Editing an antibody against a bacterial STAS domain protein

The target is a bacterial STAS domain-containing protein: MRAAMPEYYEIKIMGHLDLHWSDWFAGMKLTHLEGDETLLAGTLPDQAALHSLLERIRDLNLTLILVNCGSPSTQDADKNNKE

The starting antibody Fv, with its heavy chain (HC) and light chain (LC) each numbered sequentially: VH: DVQLQESGPSLVKPSQTLSLTCSVTGDTSGMFFGSWIRKFPGNRLEYMGYVTLLGRTGYNPSLKSRISITRDTSKNQYYLDLNSVTTEDTATYYCANDDLDYWGQGTLVTVSA VL: DIVLTQSPATLSVTPGNSVSLSCRASQSISDELHWYQQKSHESPRLLIKYASESISGIPSRFSGSGSGTDFTLSINSVETEDFGMYFCQQEYSNPYTFGGGTKLEIK

Predicted structure:
Amino acid sequence: MRAAMPEYYEIKIMGHLDLHWSDWFAGMKLTHLEGDETLLAGTLPDQAALHSLLERIRDLNLTLILVNCGSPSTQDADKNNKE
Amino acid sequence: DVQLQESGPSLVKPSQTLSLTCSVTGDTSGMFFGSWIRKFPGNRLEYMGYVTLLGRTGYNPSLKSRISITRDTSKNQYYLDLNSVTTEDTATYYCANDDLDYWGQGTLVTVSA
Amino acid sequence: DIVLTQSPATLSVTPGNSVSLSCRASQSISDELHWYQQKSHESPRLLIKYASESISGIPSRFSGSGSGTDFTLSINSVETEDFGMYFCQQEYSNPYTFGGGTKLEIK
Repeated sequence: MRAAMPEYYEIKIMGHLDLHWSDWFAGMKLTHLEGDETLLAGTLPDQAALHSLLERIRDLNLTLILVNCGSPSTQDADKNNKE
Repeated sequence: DVQLQESGPSLVKPSQTLSLTCSVTGDTSGMFFGSWIRKFPGNRLEYMGYVTLLGRTGYNPSLKSRISITRDTSKNQYYLDLNSVTTEDTATYYCANDDLDYWGQGTLVTVSA
Repeated sequence: DIVLTQSPATLSVTPGNSVSLSCRASQSISDELHWYQQKSHESPRLLIKYASESISGIPSRFSGSGSGTDFTLSINSVETEDFGMYFCQQEYSNPYTFGGGTKLEIK
């Protein structure tokens, strides 16, 4: 059995969410974006945490726009197979 | 703790591009956004914009056609490019983290012929 | 843009007295208002977040109150190290904006 690896997520929802409610959203940092949107950013410990967060968003009738997952190393993807 | 340091030219000619670098050292594990703020003569502060770890940006609409904020996470750096500057862009430029509780020391950039 | 109007522009106070600094928003911003101090030749320092939330390492004589459009920073028993500029900043809407500042100076 392997320990789950935390991953960084950026989750965008439609609407103006109270920035004070970070704890309700798994401790994610909430930032108001342009166009009446809110970004949730932070590290989640595993897939169960992600799904719980997404279910909470759905249960509050919030519109999910996108979910991005990544780490700083994924931005430097190696091209070794092309050469 | 995290430390931020601005670097770049102190003098830029009108119509050129102002380019600055923010170097981040220390514990960066909780730093998800990089921000740029400037302070004009007369103590007026202006939030310029941000870049996230995944490259998402948000810019002050007054600067949208001229500003670009980028980052290189492998170097723990992020960058400000402001195109087509005028003397009205003379200011002290700060970089800061996402909560705006860690700021660089600031760098004065003068735009003059 | 959300305009933050700070008053007074300058506040003269004798050390030991208490003061209140005002910040008024052009529209409701809930509690998404932060206070900064900037002394000469220094970078801004965060004092209060979300209108009234304390910050570790900031003296307890600094406190904030307000919600909606009217916000107050209170400094109980001003000390000589407190003189300088004070700015409010809103995070309710992009672009984020700052107030014009209040200069706190010795009377």

Every structure and binding outcome described here is computed, and none is measured.

What does LC Tyr92 to Ile do? The tyrosine rests against target His16, and its backbone hydrogen-bonds to target His16 and His32.

Prediction: The edit is expected to reduce affinity, so the starting design remains the current lead. Only the bond to His32 survives, and neighboring LC Glu91 loses its own backbone bond to that histidine. A side chain that branches so close to the backbone may disturb the loop's fit.

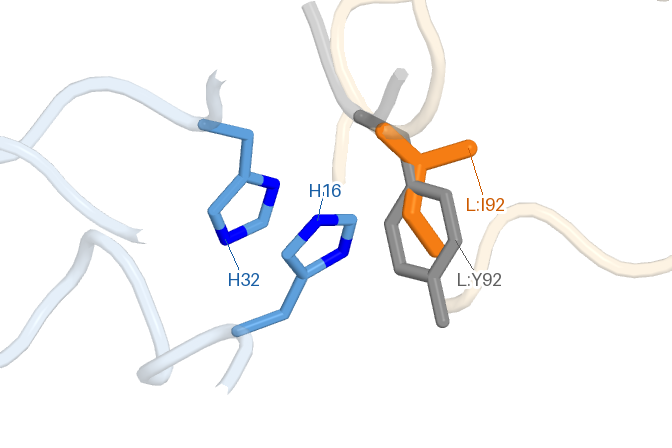
LC Tyr92 to Ile near target His16 and His32, with the old side chain gray, the new one orange and target residues blue. Each close-up shows one of several predicted models, with close polar atoms joined by dashes; the text follows the consensus of the predictions, so the two can differ.

What about LC Ser93 to Ile, where the serine makes no lasting contact with the target?

Prediction: Affinity is computed to be about the same, and serine stays. Isoleucine only grazes target His32 and Leu33, and gains and losses elsewhere may cancel.

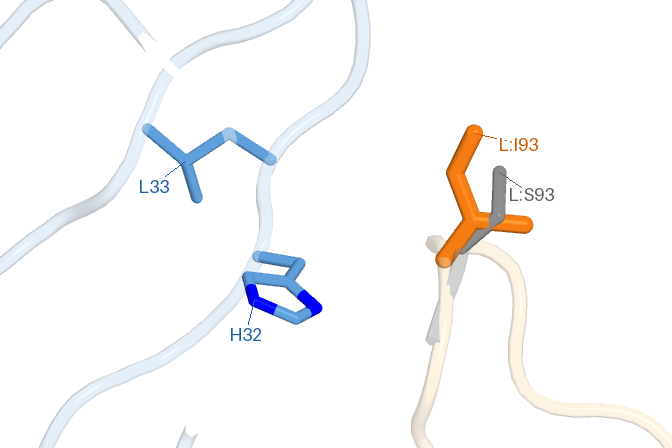
LC Ser93 to Ile beside target His32 and Leu33.

How do HC Phe32 to Tyr and LC Asn94 to Gln fare together? The phenylalanine lies against target Tyr8, Ala41 and Gly42, and the asparagine against target Glu34.

Prediction: The predicted effect is positive, and this variant becomes the current lead. Both positions keep their partners, while the tyrosine adds target Lys29 and the longer glutamine reaches target Leu33. Wider coverage of the target's strands may explain the gain, but neither edit can be credited alone.

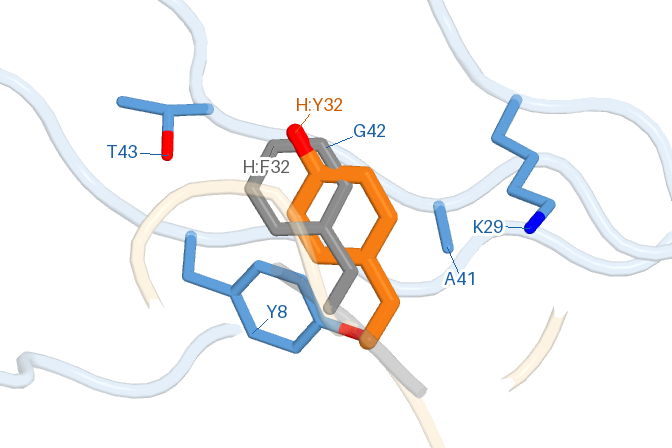
HC Phe32 to Tyr with target Tyr8, Lys29, Ala41, Gly42 and Thr43.

What follows from HC Asp98 to Asn? The aspartate forms a salt bridge with target Lys29.

Prediction: Computed affinity holds steady, and the edit is dropped. The neutral amide hardly reaches Lys29, but the antibody shifts and LC Glu91 pairs with the lysine, which may compensate.

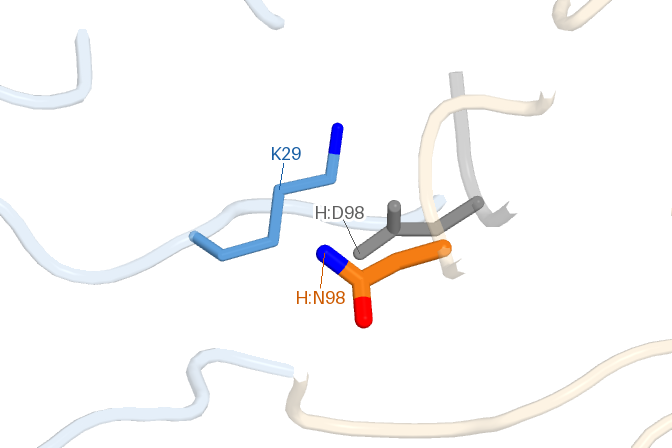
HC Asp98 to Asn beside target Lys29.

How does the design take HC Tyr50 to Phe with HC Leu53 to Tyr? HC Tyr50 brushes target Leu33, while HC Leu53 sits against target Tyr8 and bonds through its backbone to target Glu10.

Prediction: The pair is computed to be neutral, and neither edit is kept. As the antibody repositions, the phenylalanine settles against Leu33, and the new tyrosine adds target Gln75 but loses the Glu10 bond. Extra packing may simply offset that loss.

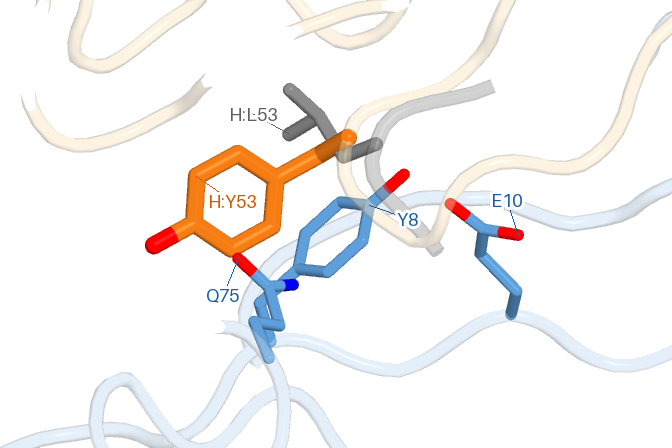
HC Leu53 to Tyr with target Tyr8, Glu10 and Gln75.

What happens with HC Tyr32 to Leu? The ring spans target Tyr8, Lys29, Ala41 and Gly42.

Prediction: Predicted affinity falls, and tyrosine stays. Leucine holds on to Lys29 alone. Alanine and glycine leave a shallow surface that a broad, flat ring probably covers better than a short, branched chain.

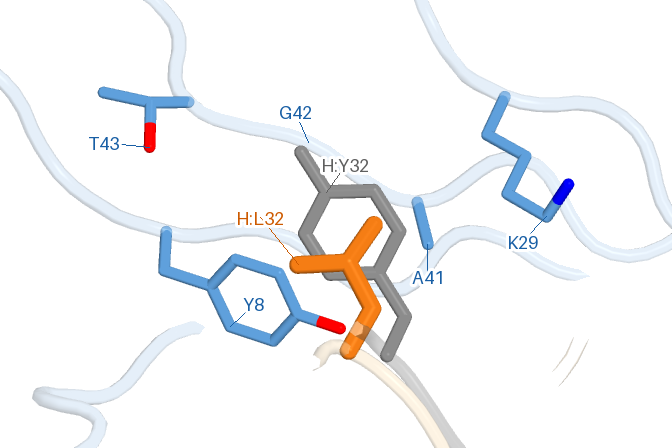
HC Tyr32 to Leu with target Tyr8, Lys29, Ala41, Gly42 and Thr43.

Next, what about HC Leu53 to Met with LC Tyr92 to Gln? The leucine contacts target Tyr8 and Glu10, and the tyrosine target His16 and His32.

Prediction: Little change in affinity is expected, so the current lead stands. The binding orientation shifts and methionine adds target Pro72. Glutamine gives up the packing on His16 but, unlike isoleucine, keeps the backbone bonds to both histidines. Those bonds may matter more than the ring, though the paired edit clouds the comparison.

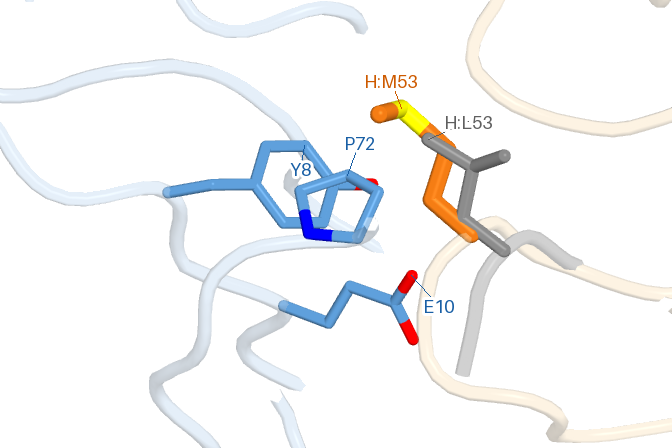
HC Leu53 to Met with target Tyr8, Glu10 and Pro72.

What is the effect of HC Tyr32 to Asp, which puts an acid in place of the ring covering target Tyr8, Lys29, Ala41 and Gly42?

Prediction: This is computed to be unfavorable, and the edit is discarded. Aspartate touches only Tyr8 and forms no salt bridge with Lys29. Like leucine, it leaves Ala41 and Gly42 uncovered, suggesting that the position needs a ring's breadth.

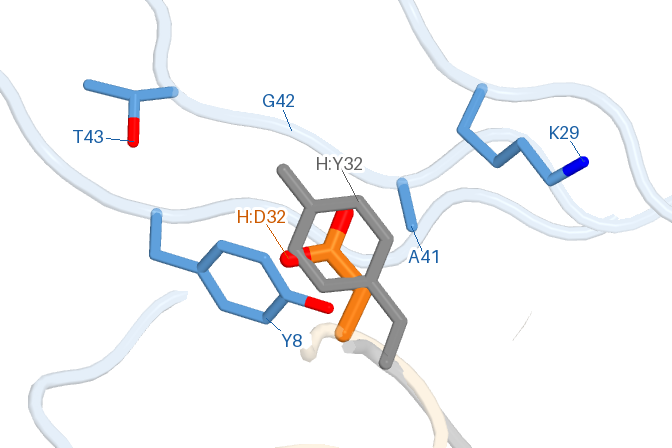
HC Tyr32 to Asp with target Tyr8, Lys29, Ala41, Gly42 and Thr43.

How does LC Tyr50 to Leu fare? The tyrosine leans on Leu19 and His20 in a target loop.

Prediction: The predicted effect is negligible, and the edit is not adopted. Leucine meets the same residues, so a nonpolar chain appears able to stand in for tyrosine here.

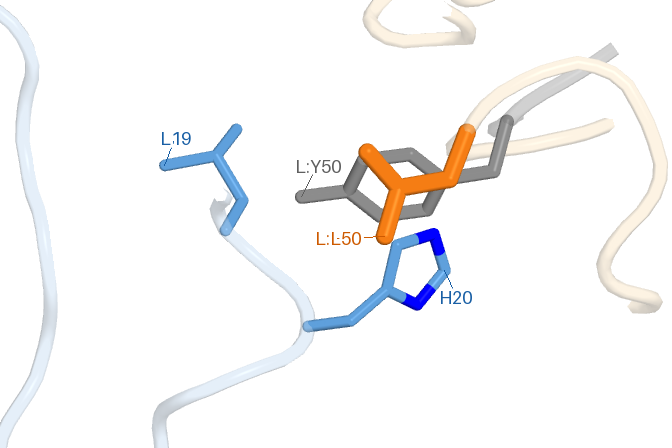
LC Tyr50 to Leu against target Leu19 and His20.

What does LC Glu32 to Gln do? The glutamate touches target Leu19 and hydrogen-bonds to target His32, but sits near the like charge of target Asp18.

Prediction: Affinity is expected to stay level, and glutamate remains. Glutamine keeps the Leu19 contact and removes the repulsion, but the His32 bond disappears, as does the bond from LC Tyr92 to target His16. The relief and the losses plausibly balance.

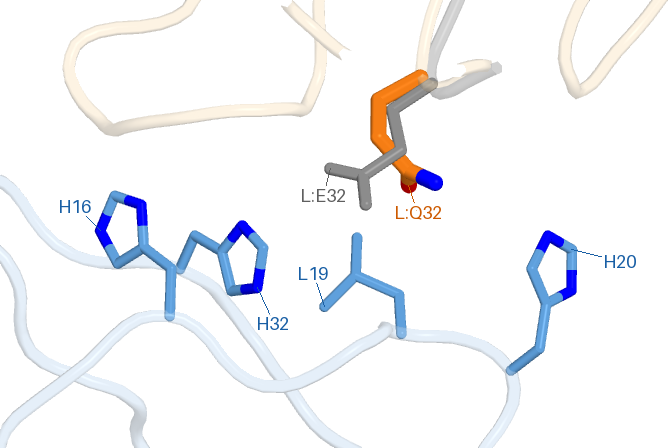
LC Glu32 to Gln with target His16, Leu19, His20 and His32.

What about LC Tyr50 to Phe, which removes the hydroxyl from the ring lying on target Leu19 and His20?

Prediction: The edit is expected to enhance affinity and joins the current lead. The contacts are unchanged, so they do not explain the gain. Perhaps the hydroxyl is costly to shield from water, and phenylalanine sheds that cost while keeping the flat face that leucine lacks.

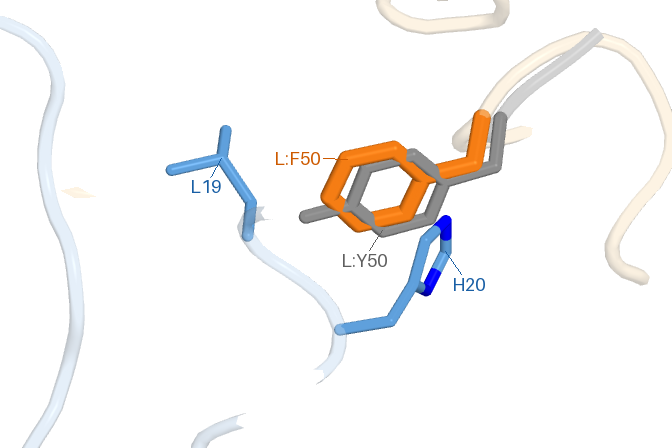
LC Tyr50 to Phe against target Leu19 and His20.

What comes of HC Thr52 to Ser? The threonine both hydrogen-bonds to target Glu10 and presses against it.

Prediction: The variant is computed to bind about equally well, and threonine stays. Serine keeps the bond without the packing, suggesting that the hydroxyl matters more than the methyl group.

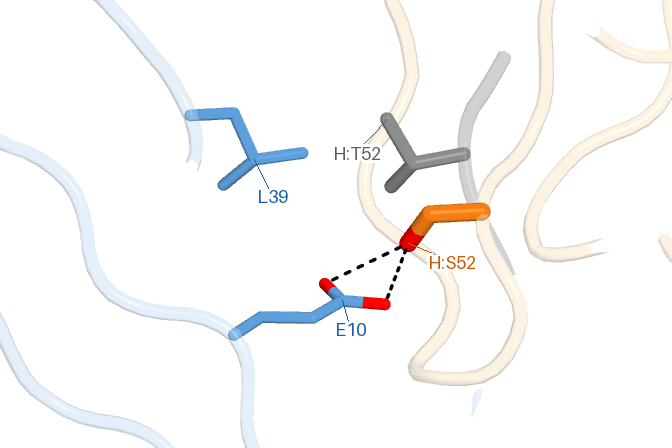
HC Thr52 to Ser near target Glu10 and Leu39.

And LC Asp31 to Asn, where the aspartate hydrogen-bonds to target His20?

Prediction: Predicted affinity hardly moves, leaving the current lead in place. Asparagine only skims His20, so the original bond probably contributes little.

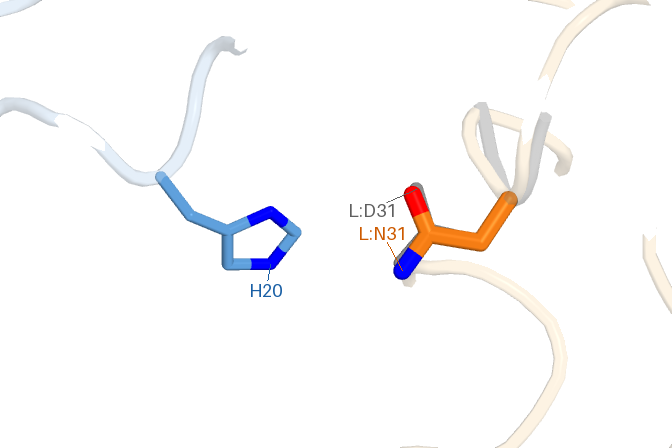
LC Asp31 to Asn beside target His20.

What happens with HC Arg56 to His? The arginine forms a salt bridge with target Glu10, hydrogen-bonds to target Asn68 and touches target Leu66, but lies near the positive charge of target Lys12.

Prediction: The outcome is computed to be neutral, and histidine is not kept. It makes only glancing contact with target Glu10, Lys12 and Leu33. Escaping the repulsion from Lys12 may roughly repay the lost bonds.

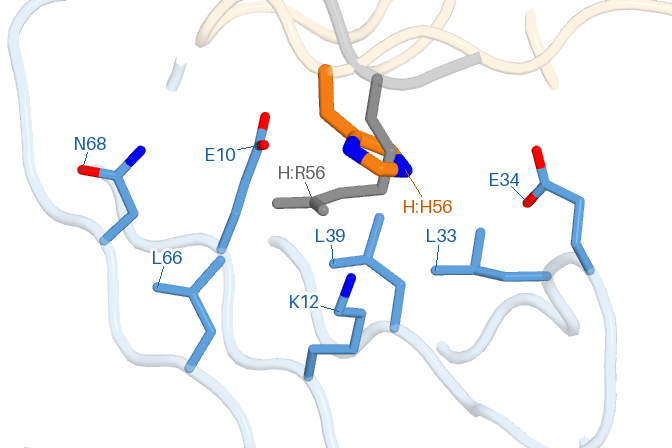
HC Arg56 to His with target Glu10, Lys12, Leu33, Glu34, Leu39, Leu66 and Asn68.

How about HC Arg56 to Leu, replacing the same charged side chain between target Glu10 and Lys12?

Prediction: Predicted affinity rises, and this variant is now the current lead. Leucine lightly touches target Glu10, Lys12, Leu33 and Leu39. Elsewhere, HC Tyr50 settles against Leu33, and LC Tyr96 hydrogen-bonds to the backbone of target His32. Given the histidine result, removing the charge seems insufficient. A nonpolar chain may better suit the nearby leucines and let its neighbors close in.

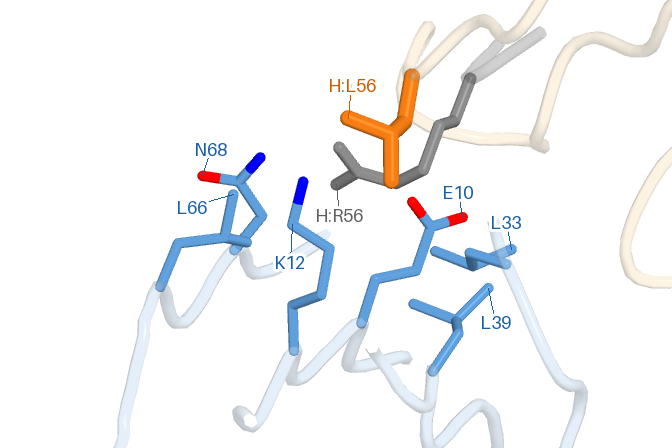
HC Arg56 to Leu with target Glu10, Lys12, Leu33, Leu39, Leu66 and Asn68.

What does HC Leu100 to Gly do at a loop position with no persistent target contact?

Prediction: No real change in affinity is expected, and leucine stays. Glycine makes no steady contact either, so the side chain seems to matter little to this interface.

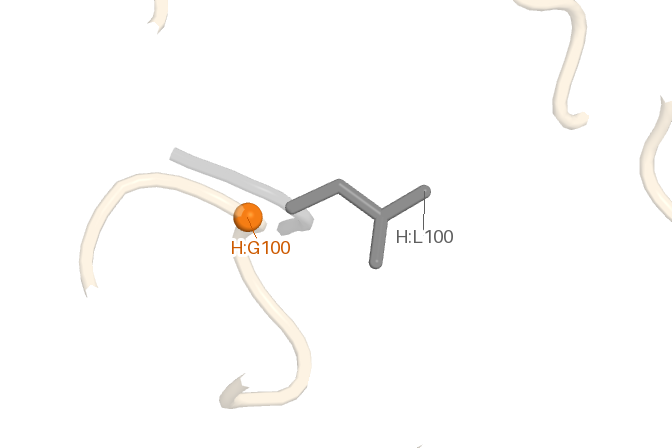
HC Leu100 to Gly, with no target residue close enough to be drawn.

What about HC Thr57 to Val, where the threonine just brushes target Glu34?

Prediction: The predicted effect is neutral, and the edit is left out. The similarly shaped valine makes the same faint contact, suggesting that the hydroxyl does little.

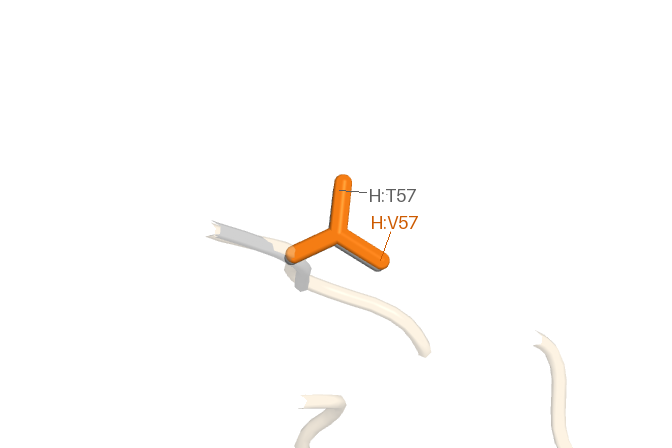
HC Thr57 to Val, with no target residue close enough to be drawn.

The best design overall carries HC Phe32 to Tyr, HC Arg56 to Leu, LC Tyr50 to Phe and LC Asn94 to Gln. It is predicted to bind far better than the start, with a confidently modelled interface.

Its sequence: VH: DVQLQESGPSLVKPSQTLSLTCSVTGDTSGMYFGSWIRKFPGNRLEYMGYVTLLGLTGYNPSLKSRISITRDTSKNQYYLDLNSVTTEDTATYYCANDDLDYWGQGTLVTVSA VL: DIVLTQSPATLSVTPGNSVSLSCRASQSISDELHWYQQKSHESPRLLIKFASESISGIPSRFSGSGSGTDFTLSINSVETEDFGMYFCQQEYSQPYTFGGGTKLEIK

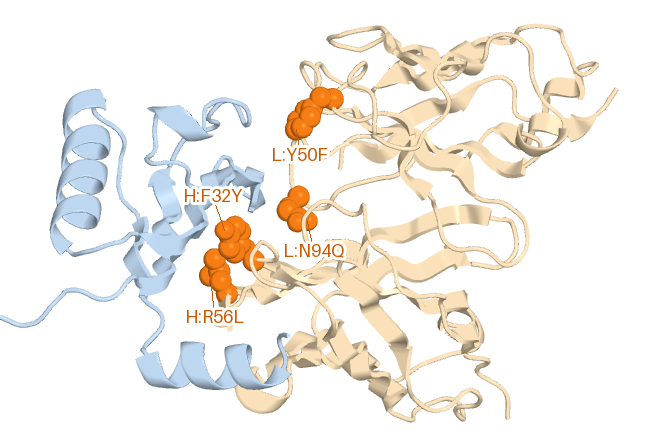
The whole final complex, with the target pale blue, the binder pale orange and the side chains that differ from the start as orange spheres.

So what does this target want from a binder? The predictions favor an aromatic ring at HC 32 across target Tyr8, Ala41 and Gly42, and phenylalanine at LC 50 against target Leu19 and His20. At HC 56, near target Glu10 and Lys12, they prefer nonpolar leucine to arginine or histidine. Glutamine at LC 94 reaches target Leu33 and Glu34, though its own contribution is never isolated.

The modelled interface also relies on a small hydroxyl at HC 52 and the backbone of HC Leu53 and HC Leu54 to hold target Glu10. Acidic HC Asp98 and HC Asp99 meet target Lys29, and the backbone at LC 92 bonds to target His16 and His32. The predictions argue against leucine or aspartate at HC 32 and isoleucine at LC 92, and offer little reward for the edits at peripheral positions such as LC 93, HC 57 and HC 100.